Fitting a nanobody to a Paenibacillus UPF0102 protein

This site poses a mixed chemical problem. A loop and neighbouring strands present greasy side chains alongside charged groups and exposed backbone, so a binder has to cover the nonpolar surface while finding partners for the polar atoms it shields from water. The target is the Paenibacillus UPF0102 protein DFQ01_103282, or possibly one domain of it, and the binder is a nanobody.

Target sequence: MIRPKRSRIETGRLGEEAAAAYLATAGYRILSRNWRCKAGEMDIAAEHNGTLVIVEVRTRTLGSSSAFGMAVESIDARKAYKVRLVAEAYIQSNKLYNMPVRCDAITVTLAQDGTAADITQLQGVF

Starting nanobody: EVQLVESGGGLVQPGGSLRLSCAASGRTSSIYKMGWFRQAPGKGRELVASINLVSGFIYYPDSVEGRFTISRDNAKRMVYLQMNSLRAEDTAVYYCAAAVEISTWESEDYWGQGTQVTVSS

In silico complex, binder last:
Amino acid sequence: MIRPKRSRIETGRLGEEAAAAYLATAGYRILSRNWRCKAGEMDIAAEHNGTLVIVEVRTRTLGSSSAFGMAVESIDARKAYKVRLVAEAYIQSNKLYNMPVRCDAITVTLAQDGTAADITQLQGVF
Amino acid sequence: EVQLVESGGGLVQPGGSLRLSCAASGRTSSIYKMGWFRQAPGKGRELVASINLVSGFIYYPDSVEGRFTISRDNAKRMVYLQMNSLRAEDTAVYYCAAAVEISTWESEDYWGQGTQVTVSS
């Protein structure tokens, strides 16, 4: 029996769920998910020790690449700027003024059955 | 630069056990994940265990779960694979792998030379 392949939308959803669960286990309080504004969208907003943490989640499936580690890809200045613009819009919309803010990345690698095979959090990379 | 050296492979009967070791040397402080792959003749390389050294996250595919256990000794930069209840299907060359962070969102993979595991009557 051949299991149907996941869509990009389903893969992204599973990755975001895994990232949110990981953060919750690590003591983060999830405030919002998939929040949208004119400047763009963000995957997760969370609070940890009085800091607002905005998280971009990147998900891939094990075996979709020959690499063991993270995909070879850099964060350029445009992406970092965009993430920070969305963070500012979120702060304004939710009246979270004067709160320290940090913008993180989480990479999720899913096994073929949709379970998490790896999760890596990179703090302050945006 | 990182060097990985595997040991512990060999010939074993079905139902037997082996313990593989992987020693990392060189610039090991940037290693954030280690694991074991295997490759049987005519097949692609398959991940059989990994451990994220930062998060502690451990992964096994269904084919080995419950039979294989990955563990580490951070002081020695050693990773072990305990393989129990071995089957003929586990026959393969086993490779240690390490992922090294070289910059934001970028990593480099390092591989050992491999150690043969043969499960046969």

All structures here are computed, and the effect of each replacement is inferred from those predictions rather than measured. Numbering runs sequentially along each chain, with no antibody scheme. Each trial alters the best design so far, called the template.

In the nanobody's third binding loop, CDR3, Glu101 only grazes the target's Leu122. Is E101R worth pursuing for binding?

Result: Yes, it is predicted to bind far better, and it becomes the template. Arg101 brushes the target's Met70, Thr120 and Leu122. Its longer reach or reversed charge may help, but such light contacts do not explain so large a gain.

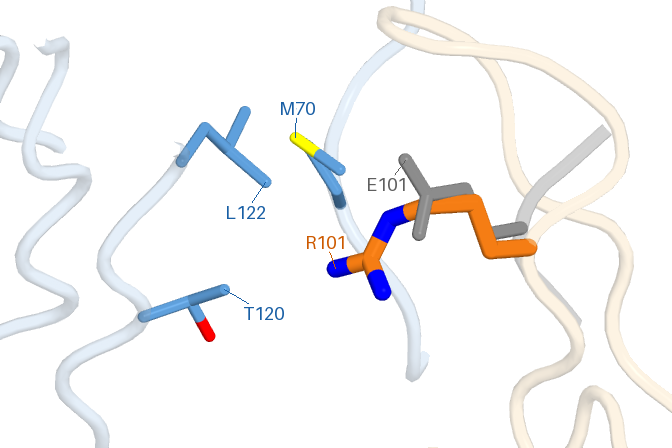
E101R beside the target's Met70, Thr120 and Leu122, with the old side chain gray, the new one orange and target residues blue. Here and below, any dashes link polar atoms that lie close in one sampled model; the text goes by what most predictions agree on, which may be fewer bonds.

What consequence does R101G have, taking away that arginine and its light contacts?

Result: Predicted binding becomes far weaker, and the model cannot place the nanobody with confidence. Glycine may leave CDR3 too flexible, besides removing whatever arginine contributes.

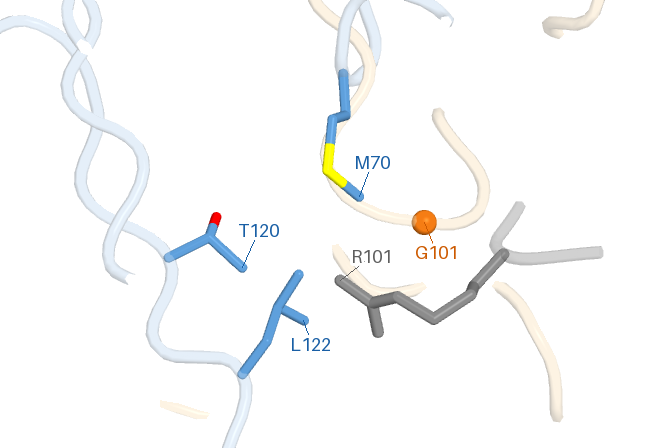
R101G laid onto the template's pose, with the target's Met70, Thr120 and Leu122.

Tyr32 in CDR1 hydrogen-bonds to the backbone of the target's Met70. What is the net effect of Y32F?

Result: Essentially none is predicted, so tyrosine stays. Phe32 rests against the target's Gly69 and Met70, suggesting that ring packing can make up for the missing hydroxyl.

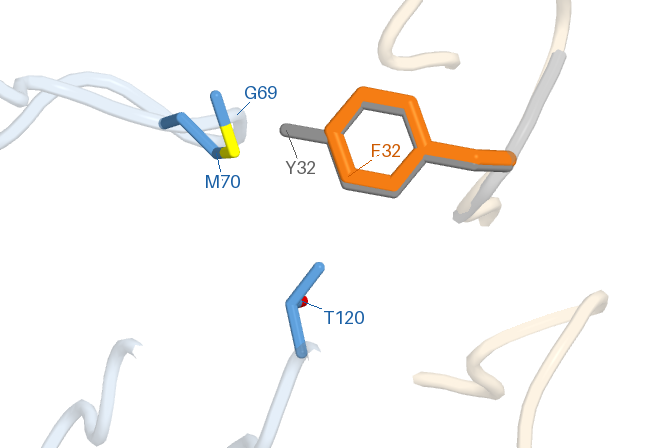
Y32F with the target's Gly69, Met70 and Thr120.

Tyr59 in CDR2 lies against the target's Ala111 and Ala117. Imagine a version differing only by Y59H: how would its affinity compare?

Result: Predicted affinity is lower. His59 keeps the target's Ala117 but trades Ala111 for Leu62, and the nanobody's Phe57 loses its contact with Ala117. A smaller, more polar ring probably covers this nonpolar patch less well.

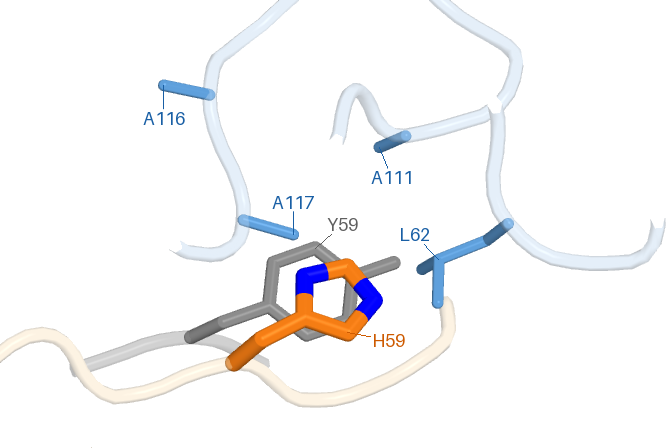
Y59H with the target's Leu62, Ala111, Ala116 and Ala117.

Thr104 in CDR3 sits against the target's Val125. Tighter or looser binding after T104P?

Result: Neither, really, in the prediction, and threonine stays. Pro104 only skims the target's Leu122 and Val125, so the loop seems to accept a rigid residue here and to depend little on threonine's contact.

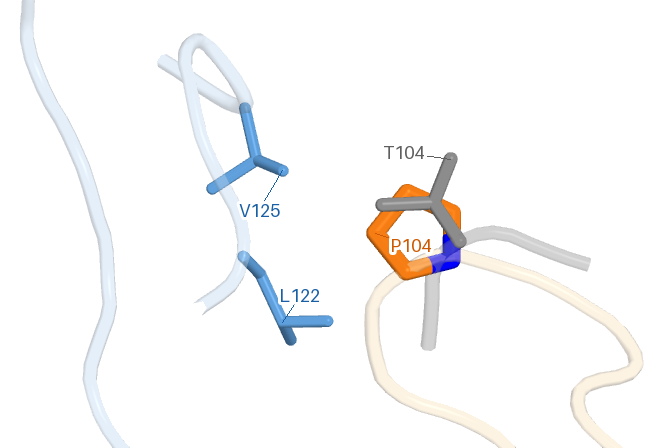
T104P with the target's Leu122 and Val125.

Back in CDR1, Tyr32 still bonds to the target's Met70 backbone. Is Y32I worth pursuing?

Result: No, it is predicted to bind far worse. Ile32 hardly reaches Met70, and the nanobody's Trp105 loses contact with the target's Leu122. Since phenylalanine is tolerated, the likely trouble is shape: a branched side chain cannot lie where a flat ring does.

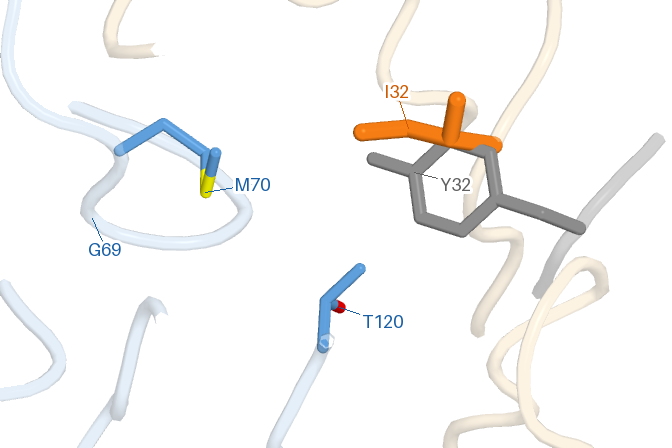
Y32I with the target's Gly69, Met70 and Thr120.

Ser50 in CDR2 nestles against the target's Phe68. What does S50R do to binding?

Result: Predicted binding becomes far weaker, with no reliable docking arrangement. A long, charged side chain probably crowds the space that the Phe68 ring occupies.

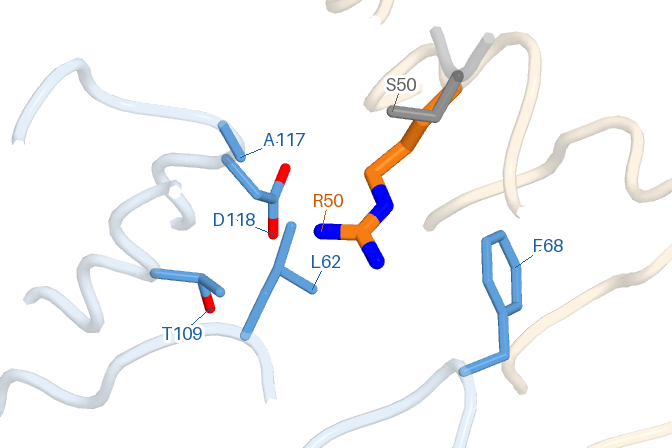
S50R with the target's Leu62, Phe68, Thr109, Ala117 and Asp118.

Glu106 in CDR3 makes only glancing contact with the target's Val72. What is the net effect of E106Y?

Result: The prediction shows no real change, and glutamate stays. Tyr106 does settle against Val72, but an extra contact, perhaps at the exposed rim of the interface, need not bring a gain.

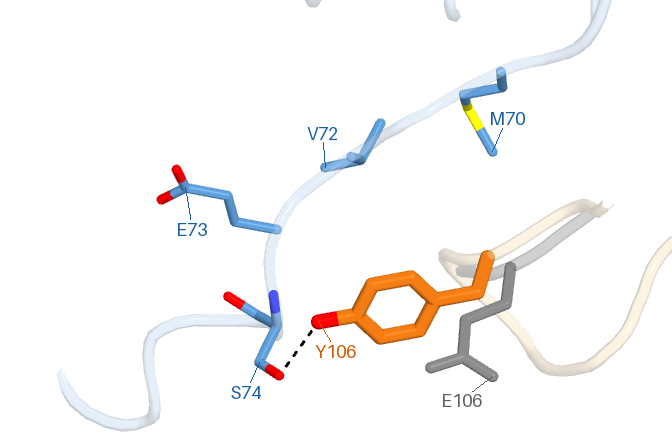
E106Y with the target's Met70, Val72, Glu73 and Ser74.

Imagine Y32E, which puts an acid in place of the tyrosine bonded to the target's Met70 backbone. How would affinity compare?

Result: Predicted affinity is comparable, and the template is unchanged. Glu32 hydrogen-bonds to the target's Thr120 instead. A ring is therefore not required, and the position seems content with either good packing or a polar partner.

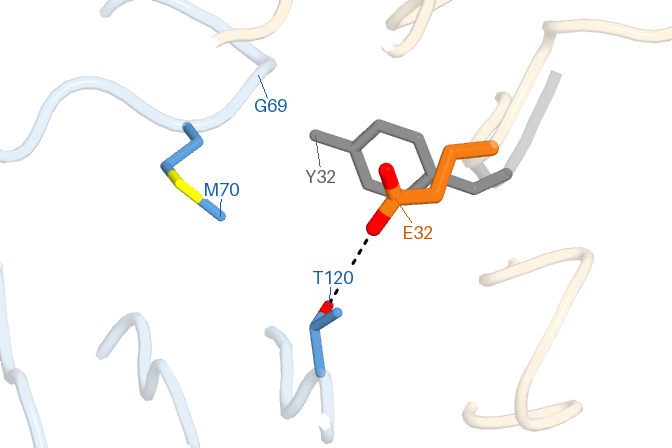
Y32E with the target's Gly69, Met70 and Thr120.

Ser55 in CDR2 leans on the target's Tyr22. Tighter or looser after S55A?

Result: Looser, by prediction. Ala55 still touches Tyr22, so the cost may come from losing the hydroxyl near the target's Ile119 backbone, to which Ser55 hydrogen-bonds in the starting model.

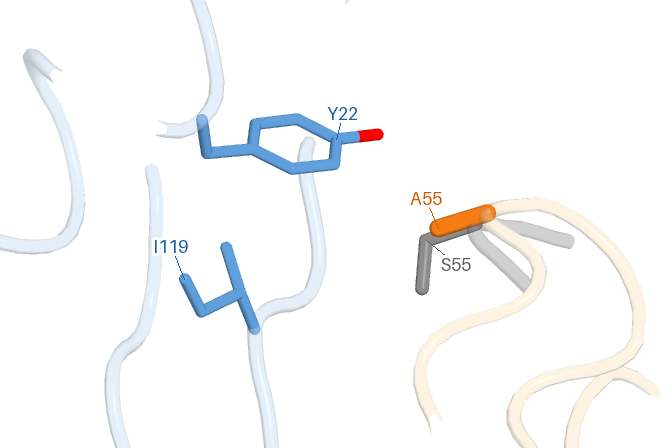
S55A with the target's Tyr22 and Ile119.

Lys33 in CDR1 forms a salt bridge with the target's Asp118, bonds to the Phe68 backbone and lies against both residues, though it also sits near the like-charged Arg60. Is K33M worth pursuing?

Result: No, it is predicted to bind worse. Met33 keeps the packing but makes neither polar link, and the nanobody's Tyr32 loses its bond to the target's Met70. The amino group's partnerships apparently outweigh any repulsion from Arg60.

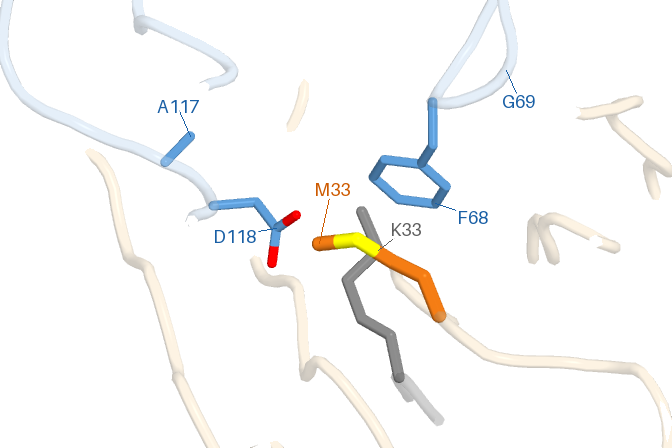
K33M with the target's Phe68, Gly69, Ala117 and Asp118.

Ser107 in CDR3 hydrogen-bonds to the backbone of the target's Met70. What consequence does S107V have?

Result: Predicted binding becomes stronger, and this variant is the new template. Val107 gives up the bond and fits against the target's Gly69, Met70 and Ala71. Nearby, the nanobody's Trp105 gains packing and a backbone-to-backbone hydrogen bond with the target's Val72. A compact nonpolar side chain may seat the whole loop more snugly.

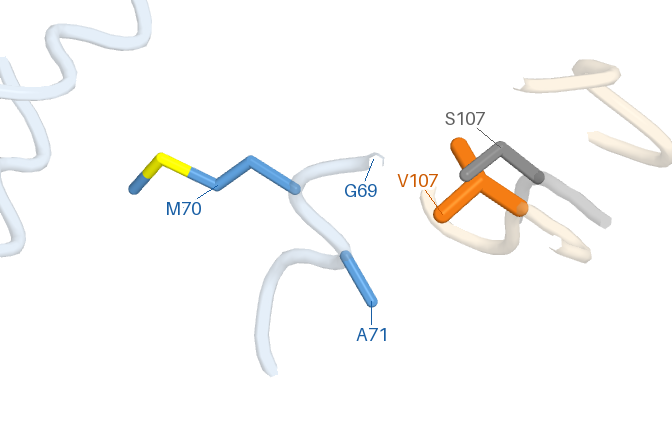
S107V with the target's Gly69, Met70 and Ala71.

Gly35, at the end of CDR1, lies just within reach of the target's Phe68. What is the net effect of G35F?

Result: A large predicted loss. The nanobody shifts, Phe35 merely brushes the target's Leu62, and the nanobody's Tyr32 and Lys33 lose their bonds to the target's backbone. Glycine probably serves by leaving room for Phe68.

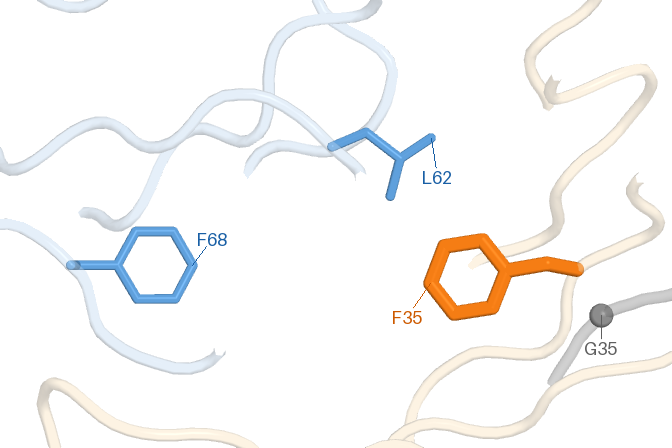
G35F with the target's Leu62 and Phe68.

The nanobody's Val107 now rests on the target's Gly69, Met70 and Ala71. Imagine the V107Y version: how would its affinity compare?

Result: Lower than the template's, by prediction. Tyr107 touches the same residues and even bonds to the Met70 backbone, but the link between the nanobody's Trp105 and the target's Val72 backbone disappears. That link accompanies valine and neither serine nor tyrosine, which suggests it matters more than a bond from position 107 itself.

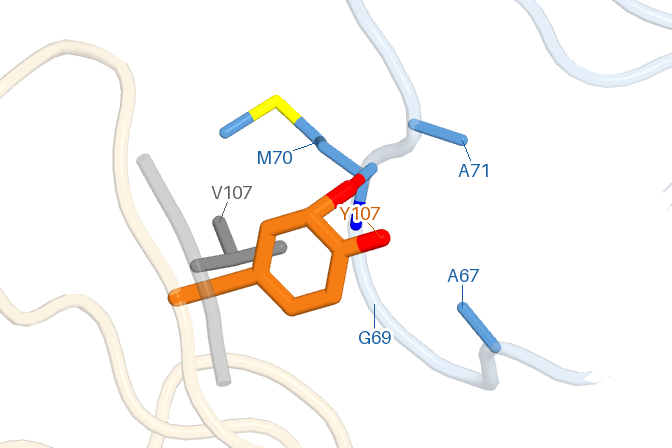
V107Y with the target's Ala67, Gly69, Met70 and Ala71.

Asp109 in CDR3 hydrogen-bonds to the backbone of the target's Phe68 and Gly69 and also presses against Phe68. Tighter or looser after D109A?

Result: Far looser, in the prediction. Ala109 retains only a faint contact with Gly69, and the nanobody's Tyr32 loses its bond to the target's Met70. The carboxylate probably anchors this target loop by accepting bonds from its backbone NH groups, which a methyl group cannot do.

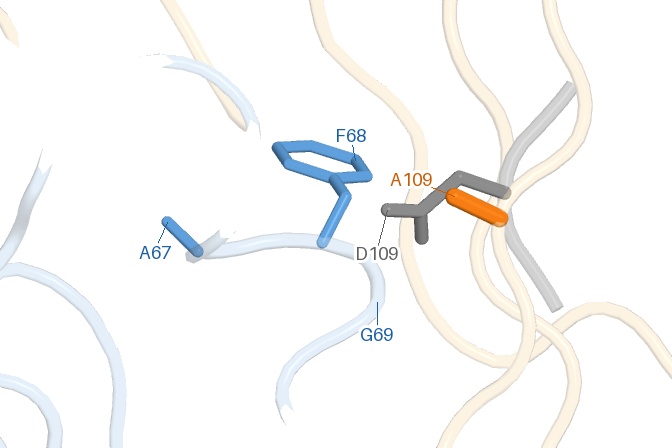
D109A with the target's Ala67, Phe68 and Gly69.

Is D109P, which exchanges that same backbone-binding aspartate for a rigid ring, worth pursuing?

Result: No, predicted binding is far worse, and the model finds no dependable placement. Like alanine, proline lacks the carboxylate, and it may also distort the base of CDR3.

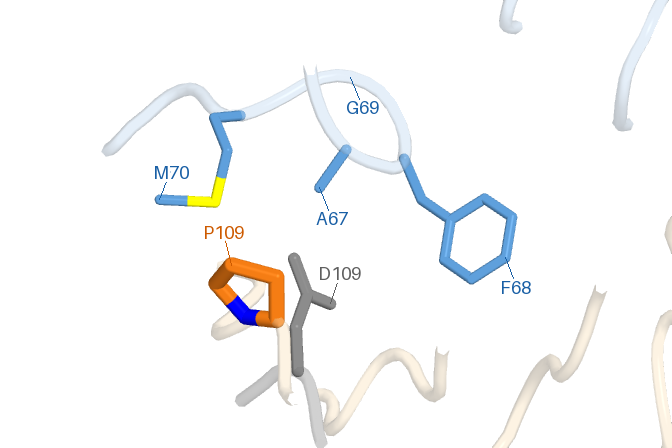
D109P with the target's Ala67, Phe68, Gly69 and Met70.

What consequence does Y32G have, removing the CDR1 side chain that bonds to the target's Met70 backbone?

Result: Predicted binding becomes weaker. Gly32 makes no lasting contact, and the nanobody's Ser55 loses its bond to the target's Ile119 backbone. This fits a position that needs to engage the target somehow, though the contacts do not explain why isoleucine costs more than glycine.

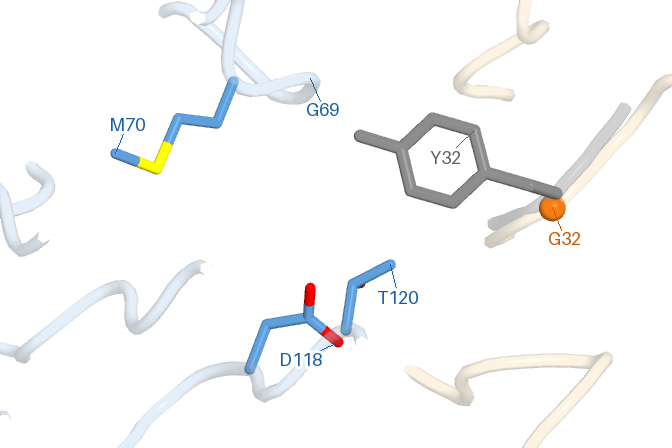
Y32G with the target's Gly69, Met70, Asp118 and Thr120.

In the template, Ser55 in CDR2 touches the target's Tyr22 and bonds to the Ile119 backbone. What is the net effect of S55N?

Result: A predicted gain, and the replacement is kept. Asn55 preserves the Ile119 bond and adds one to Tyr22. Its amide can apparently serve both partners, where serine serves one and alanine neither.

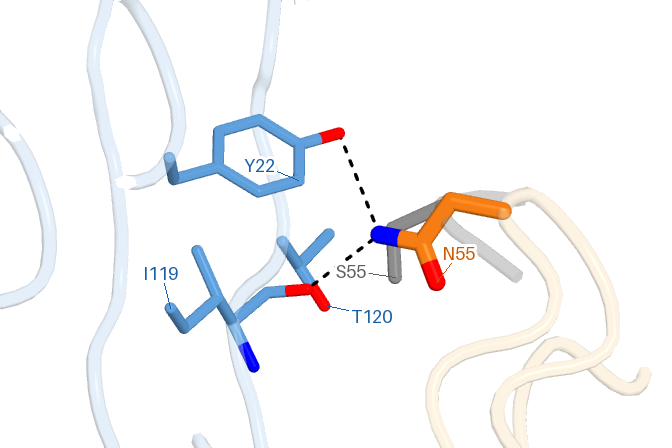
S55N with the target's Tyr22, Ile119 and Thr120.

The best design overall carries E101R + S107V + S55N. It is predicted to bind far better than the starting nanobody, and its interface is modelled with confidence.

Final nanobody: EVQLVESGGGLVQPGGSLRLSCAASGRTSSIYKMGWFRQAPGKGRELVASINLVNGFIYYPDSVEGRFTISRDNAKRMVYLQMNSLRAEDTAVYYCAAAVRISTWEVEDYWGQGTQVTVSS

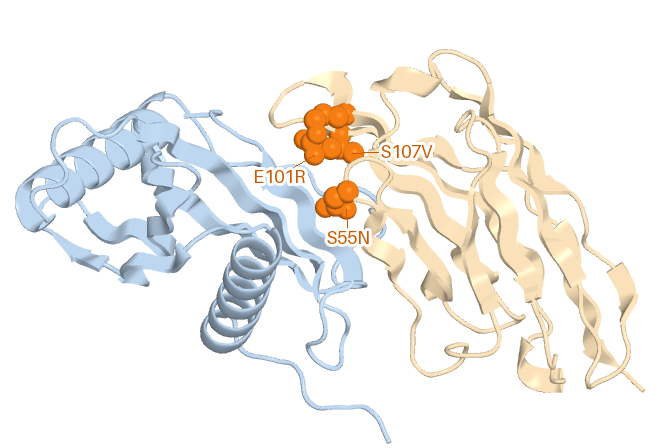
The whole final complex, with the target pale blue, the nanobody pale orange and the side chains that differ from the start as orange spheres.

So what does this target want? The predictions favor a binder that makes room for the target's Phe68 and satisfies the backbone around it. On the nanobody, that means keeping Gly35 and Ser50 small, with Asp109 bonding to the loop backbone and Lys33 linking it to the target's Asp118. The nanobody's position 32 accepts tyrosine, phenylalanine or glutamate, each of which finds a contact.

Along the target's strand, the predictions favor asparagine at the nanobody's position 55, bridging to Tyr22 and Ile119 on the target, and tyrosine over histidine at 59. In CDR3 they favor arginine at 101, for reasons that remain unclear, and a compact valine at 107. The nanobody's Asn52, Phe57 and Trp105 also carry much of the modelled interface, although no trial replaces them, while positions 104 and 106 tolerate the replacements tried.

The things to avoid, by these predictions, are bulk beside the target's Phe68, loss of the polar groups at the nanobody's positions 33, 55 and 109, glycine at 32 or 101, isoleucine at 32 and a large ring at 107.